# Mutating a minibinder against the Co2+/Mg2+ efflux protein ApaG

Target, ApaG from unclassified Roseateles: MANPCFSCSVAVQSLPEQTHLEQGLYAFSYTLTIENTGDVMAQLIGRHWEITDARGQVQIVDGLAVVGHQPVLAPGQSFQYSSWAQIGTPQGTMRGRFLCVTEACDIFHAEVAEFLLADSASLH

Starting minibinder: RFSRFNSEFLEKSLRKGLSELKKYKKKLLSLRVYVEPDPDGEGEILVFMRVTKDGEEIYVYVR

Predicted starting complex, target first:
């Protein structure tokens, strides 16, 4: 019996070119690495993000995954992409999940644990 | 960003297409899911393609 699993890791950087302090806008780039750590070939279909600023304001981003692609990953393969978000506070968080399907027609989700959107120079 | 697919609609549509594919009892080798413009209307459709051991391509379309 197949055991589907995608594992996700995230790196975040501030994005000064899209940060507009006079407007209270703070931008962050994030790079996701998605690896098929399961034993069955599977395809990434959709994504759902919850982006929360320090005031508790939530943005939802959801739809087809990702940067115009629905990648197919064999066991041990990975896919990496970058995107960005803009929030109304200097810090916030993101969490989400990917909607996936195996070659055996089984749907599963890959969770992305909550991660911080913050400047690495940190909190002055 | 011109997509009608939110998470809920996507999952519902995906389940519908996969249900149609599961009616085939033959050993199937691959699955590819992708999106095309709807040839008969507005918006987009999901396309499910499967290849059999004999090289036959099977297509299912979901609005």

All structures here were computed rather than measured, as was every verdict on whether a change helped, hurt or preserved binding.

## Step 1: L10F/R50L

Binder L10, in the helix, rested against target I45, L64 and L99, while R50, in the second strand, hydrogen-bonded to the backbone of target E103. Compared with the starting design, the variant ranked lower for predicted binding and was dropped.

F10 kept target L64 and L99 but traded I45 for G46. L50 had no lasting contact, and binder L31 lost target V101. The ring may have fitted this aliphatic patch poorly, though the paired mutations left the cause open.

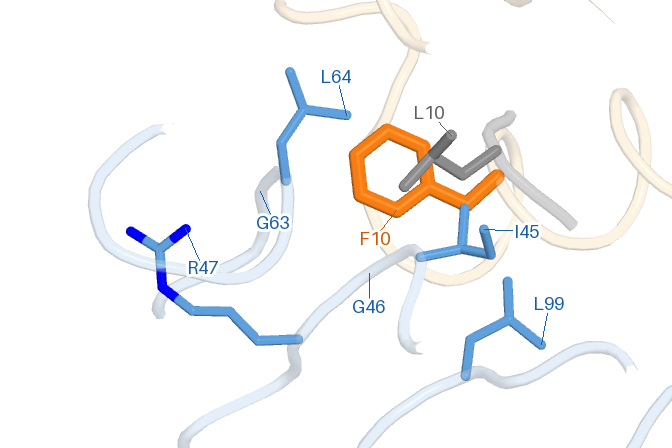
L10F near target I45, G46, L64 and L99, with the old side chain gray, the new one orange and target residues blue. Throughout, dashed lines are the polar contacts of just the one model drawn; the text follows the consensus of the predictions, so the two can differ.

## Step 2: S3K/S7A

Binder S3, in the N-terminal loop, had no consistent contact. S7, early in the helix, hydrogen-bonded to target D62 through both backbone and side chain. The pair was predicted to leave the interaction essentially alone, so the starting design stayed.

K3 found no partner. A7 kept the backbone bond and leaned against target H48, which may have offset the loss of the hydroxyl.

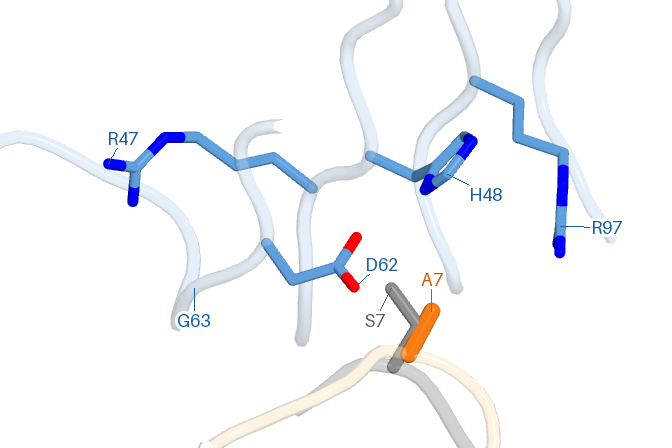
S7A beside target H48 and D62.

## Step 3: S7A

Here only binder S7, the hydrogen-bond partner of target D62, changed. For predicted binding, S7A was inconsequential, and it was not adopted at this step.

Alanine again touched target H48 and held D62 through its backbone. The serine hydroxyl therefore looked dispensable, perhaps because water can satisfy an exposed aspartate about as well.

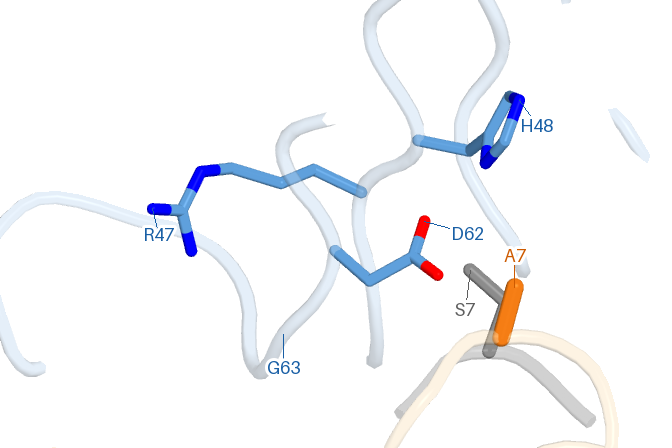
S7A with target R47, H48, D62 and G63.

## Step 4: L31Y/R32I

In the binder's first strand, L31 lay against target V101, E103 and C105, and R32 against V72. The variant's predicted affinity decreased, and both mutations were discarded.

Y31 retained target V101 and E103 and hydrogen-bonded to the T102 backbone, but lost C105. I32 gave up V72 and only grazed Q43. The new polar bond apparently did not make up for the lost packing at one or both positions.

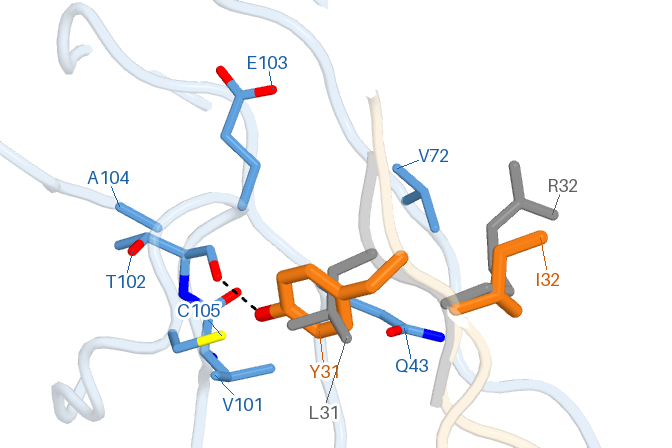
L31Y/R32I near target Q43, V72, V101, T102, E103 and C105.

## Step 5: R32L/V33N

Binder R32 contacted target V72, and its neighbor V33 sat against target I45 while its backbone hydrogen-bonded to Q43. This variant was predicted to bind far worse and was set aside.

It could not be placed reliably on the target, so its contacts were unknown. Asparagine is polar and a poorer strand former than valine, making it a plausible mismatch beside I45, but losing the arginine could also have mattered.

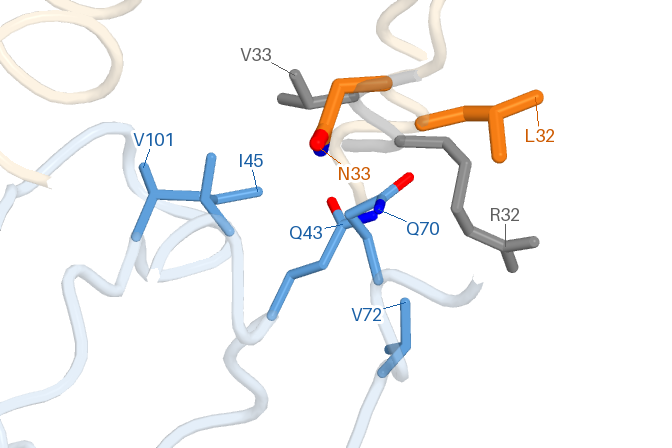
R32L/V33N laid onto the earlier design's pose, near target Q43, I45 and V72.

## Step 6: F9Y/S30F

Neither binder F9, in the helix, nor S30, in the first strand, had a regular partner on the target. Carrying both mutations, the binder roughly matched the running best in predicted binding and did not replace it.

Y9 stayed out of contact, and F30 brushed target Q43 and V72. The pose shifted: among other changes, binder V33 gained target L64 as F5 lost it, and L31 exchanged packing on V101 for a backbone bond to Q43. Gains and losses seemed to cancel.

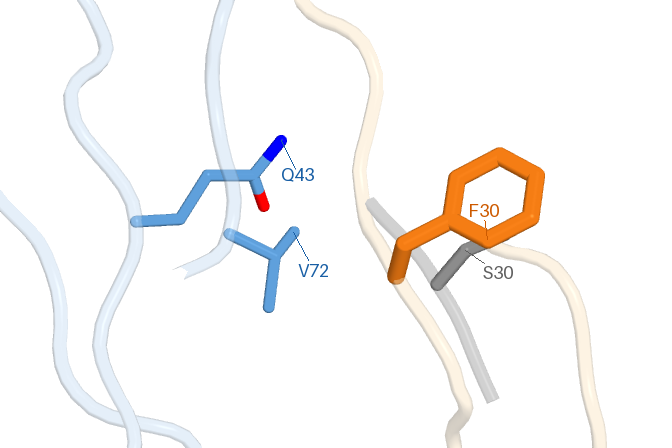
S30F near target Q43 and V72, with the old binder laid onto the new pose.

## Step 7: S7A/Y34W

Binder S7 was hydrogen-bonded to target D62, whereas Y34, in the first strand, made no persistent contact. Benchmarked against the running best, the variant ranked higher for predicted binding, and both mutations were carried forward.

A7 nestled against target H48 and D62 with its backbone bond intact. W34 just reached target Q70, and binder R50 gained packing on C105. Since S7A alone had been neutral, the tryptophan probably made the difference, although so light a contact hardly explained it.

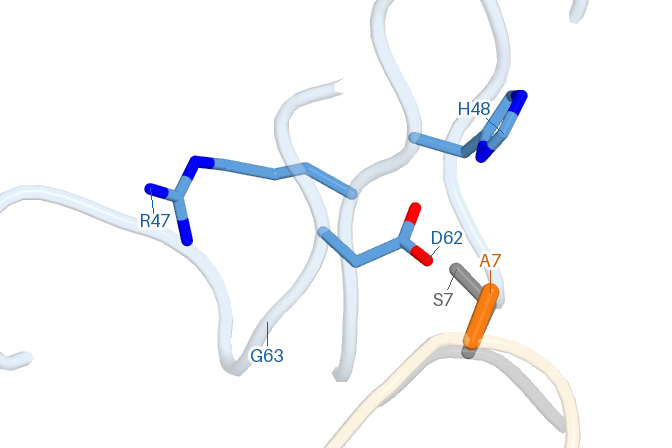
S7A next to target H48 and D62.

## Step 8: E11A/L14I

Along the binder helix, E11 lay on target L99 and hydrogen-bonded to H109, while L14 met I45, L99 and I107. The pair was predicted to weaken the interaction greatly and was not kept.

A11 lost the H109 bond and scarcely reached L99. I14 kept leucine's partners, but the pose moved and binder L10 lost target I45 and L99. Either glutamate's missing reach or isoleucine's beta branch, which suits a helix less well, could have unseated this face.

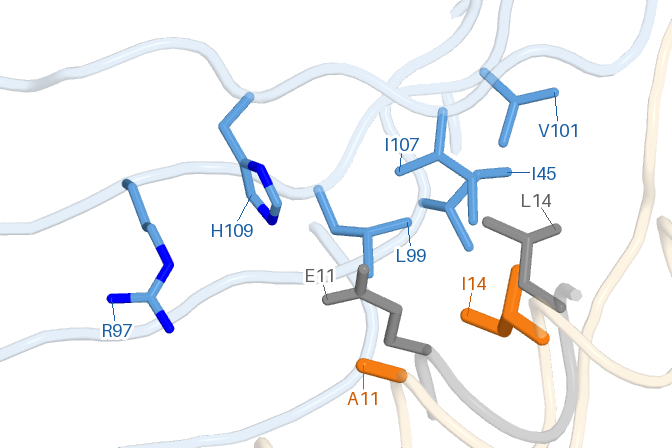
E11A/L14I with target I45, L99, I107 and H109.

## Step 9: L10F/L21I

Binder L10 contacted target I45, L64 and L99, and L21, farther along the helix, only skimmed C105. For predicted binding, the combination was harmful, so the running best stood.

Both new residues kept their predecessors' partners, yet the hydrogen bonds from binder A7 to target D62 and from E11 to H109 disappeared. Both L10F variants had fared worse, suggesting that the bulkier ring disturbed the helix's seating, though it was never tested alone.

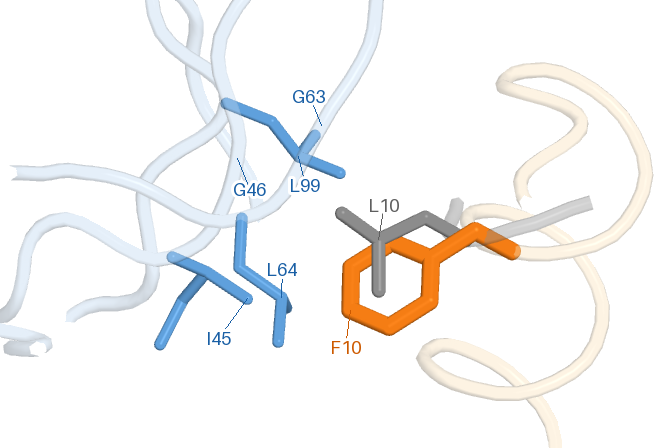
L10F among target I45, L64 and L99.

## Step 10: N6Y/V33L

Binder N6, just before the helix, rested on target D62. V33 touched target I45 and made a backbone bond to Q43. The variant's computed affinity fell sharply, and it was abandoned.

Y6 made only glancing contact with D62. L33 still met I45, but now also touched Q70, and its backbone bond moved there. In the shifted pose, binder A7 lost its bond to target D62. As in step 5, valine's compact, strand-favoring shape may have been missed, but the other mutation could have contributed.

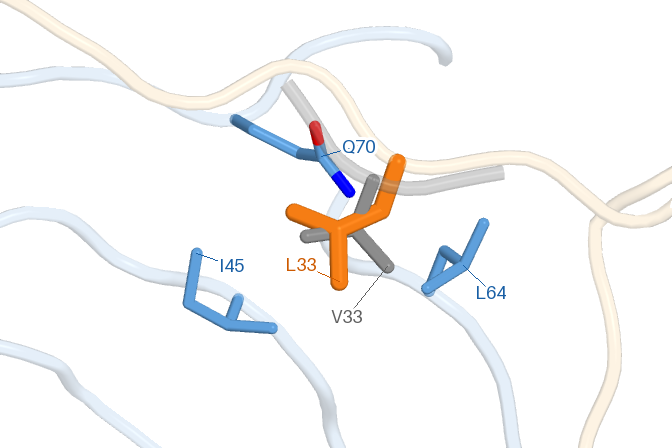
V33L near target I45, L64 and Q70, with the old binder laid onto the new pose.

## Step 11: F5A

Binder F5, in the N-terminal loop, lay against target L64. The F5A variant was predicted to bind better and became the running best.

A5 formed a backbone-to-backbone hydrogen bond with target G63. Binder S3 made the same kind of bond with L64, and F2 took over the packing there. Removing the ring probably let the loop lie closer and pair with the target's main chain, outweighing the packing lost between binder A7 and target D62 and between L10 and I45.

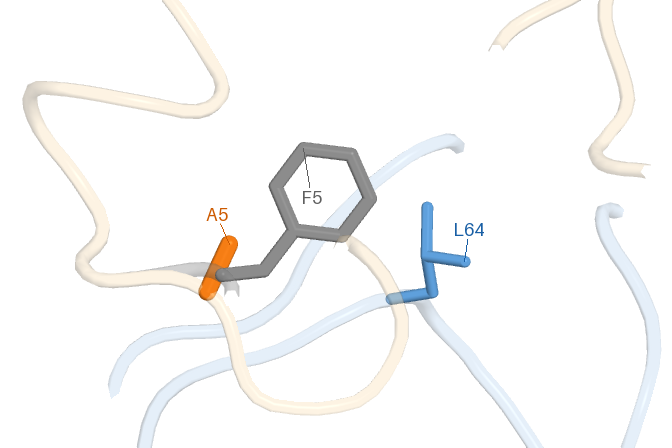
F5A beside target L64.

## Step 12: L10A/L14M

Binder L10 now covered target L64 and L99, with L14 a helical turn away on I45, L99 and I107. With both replaced, the binder was predicted to fall far short of the running best, and the leucines were retained.

No trustworthy pose emerged. Alanine likely left a gap over the hydrophobic patch, and flexible methionine may have filled its own site less snugly, but their effects could not be separated.

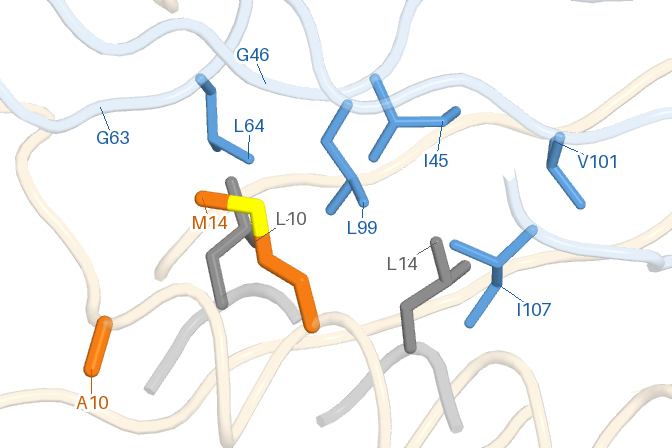
L10A/L14M with target I45, L64, L99 and I107.

## Step 13: S3K

Binder S3 now shared a main-chain hydrogen bond with target L64. Against the running best, S3K ranked about equally for predicted binding, so serine stayed.

K3 preserved that bond and added some packing on L64. The tolerance made sense for a position that worked mainly through its backbone, and agreed with step 2.

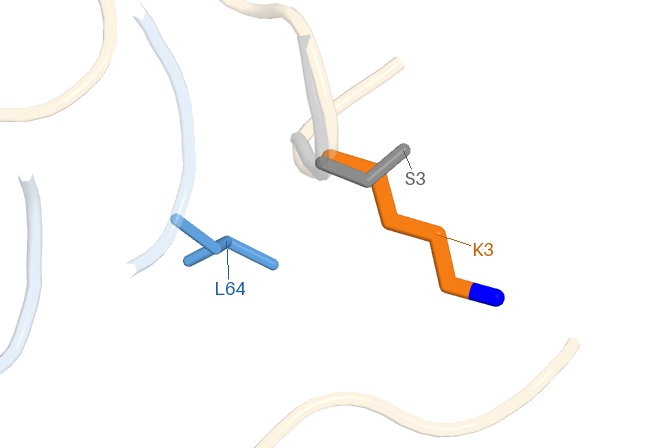
S3K next to target L64.

## Step 14: F2I/A7V

Binder F2 rested on target L64, while A7 touched H48 and bonded to D62 through its backbone. These mutations were predicted to weaken the interaction severely and were left behind.

I2 lost L64. V7 kept alanine's contacts and added packing on D62, but the pose shifted and the loop's backbone bonds to target G63 and L64 vanished. The loop may have needed the aromatic anchor, or valine may have crowded a site where serine and alanine both fitted.

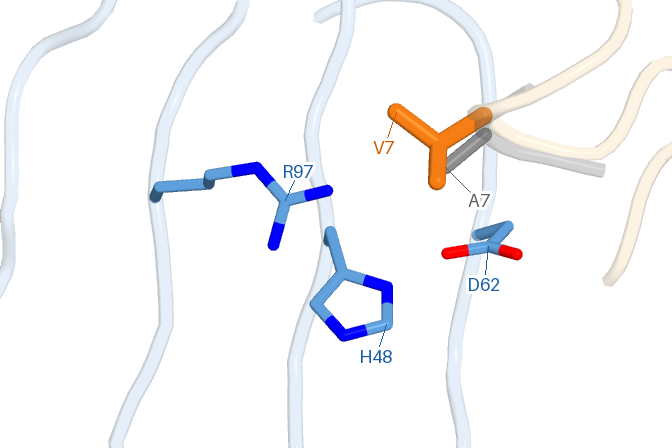
A7V near target H48, D62 and R97.

## Step 15: R15P/V35A

Binder R15, in mid-helix, lay along target I107, and V35, in the first strand, contacted L64. For predicted binding, the pair was very harmful, and the running best was unchanged.

P15 still touched I107, but A35 lost its contact. Binder S3 also lost its bond to target L64, and L10 its packing on L99. Proline lacks the amide hydrogen a helix needs, so distortion was plausible, as was a cost from uncovering L64.

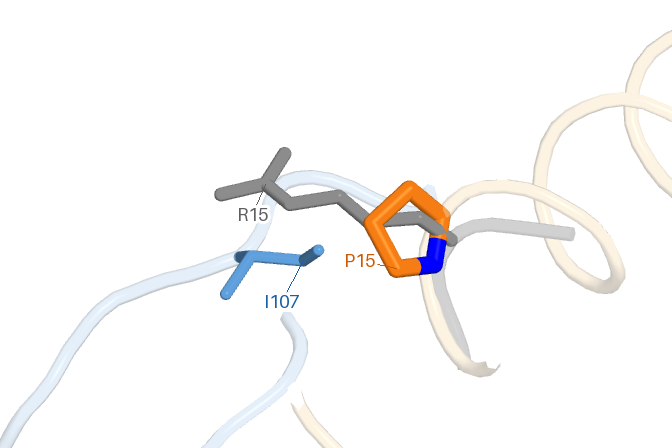
R15P beside target I107.

## Step 16: A5L/S30F

Binder A5 was bonded backbone to backbone with target G63, and S30 lightly touched E103. The variant's predicted affinity decreased, and it was passed over.

L5 merely brushed target D62 and G63, as F30 did Q43 and V72. The pose moved, and binder F2 and S3 both let go of target L64. S30F had been tolerated in step 6, albeit in another background, so the likelier cause was bulk at position 5 blocking the loop's pairing, as phenylalanine apparently had.

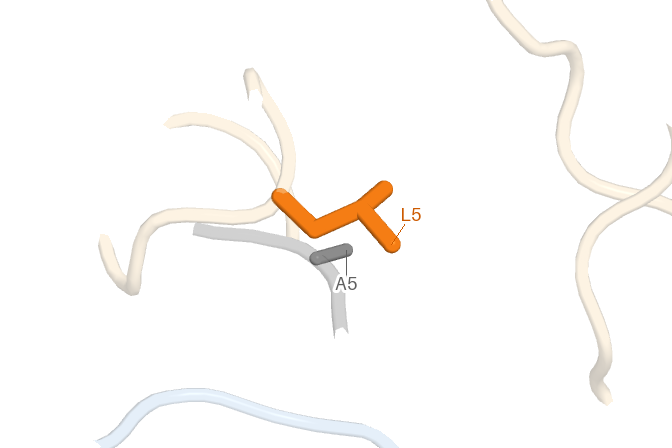
A5L, with no target residue close enough to be drawn.

## Step 17: L28F/R50A

Binder L28, in the loop before the first strand, had no stable contact. R50 touched target C105 and hydrogen-bonded to the E103 backbone. The variant was predicted to bind better, and both mutations were kept.

F28 settled against C105, while A50 made no lasting contact. An aromatic ring suits cysteine's polarizable sulfur and may have more than replaced the arginine's contribution, though neither mutation was isolated. R50's hydrogen bond was evidently not essential, which also cast more suspicion on L10F in step 1.

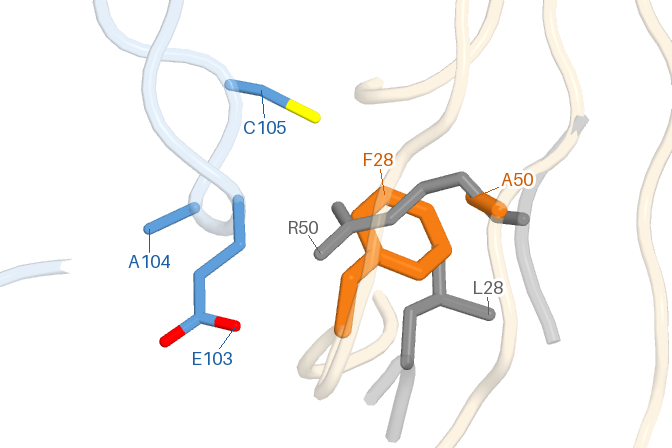
L28F/R50A near target E103, A104 and C105.

## What the predictions favor against ApaG

The best design overall carried F5A/S7A/L28F/Y34W/R50A. It had a confidently modelled interface and was predicted to bind far better than the start.

Final sequence: RFSRANAEFLEKSLRKGLSELKKYKKKFLSLRVWVEPDPDGEGEILVFMAVTKDGEEIYVYVR

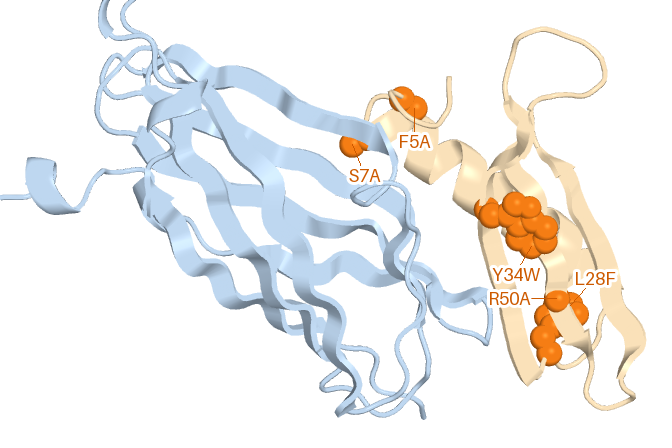
The whole final complex, with the target pale blue, the binder pale orange and the side chains that differ from the start as orange spheres.

The predictions favored aliphatic cover for the target's hydrophobic strand face of I45, L64, L99, V101 and I107. Binder L10, L14 and L18 supplied it from the helix, and L31, V33 and V35 from the first strand. Long side chains completed the rim, with binder E11 reaching target H109, R15 on I107 and R32 on V72.

Near target D62, G63 and L64, the models preferred main-chain hydrogen bonds, with small residues at binder positions 5 and 7 and F2 resting on L64. Position 3 accepted serine or lysine. Aromatics at binder positions 28, against target C105, and 34, near Q70, accompanied predicted gains.

The clearest thing to avoid was bulk at position 5. Variants that enlarged or shrank L10, replaced L14, L31, R32 or V33, shortened E11 or V35, combined F2I with A7V, or put proline in the helix also had lower predicted binding. Those mutations all came in pairs, so each individual warning remains tentative.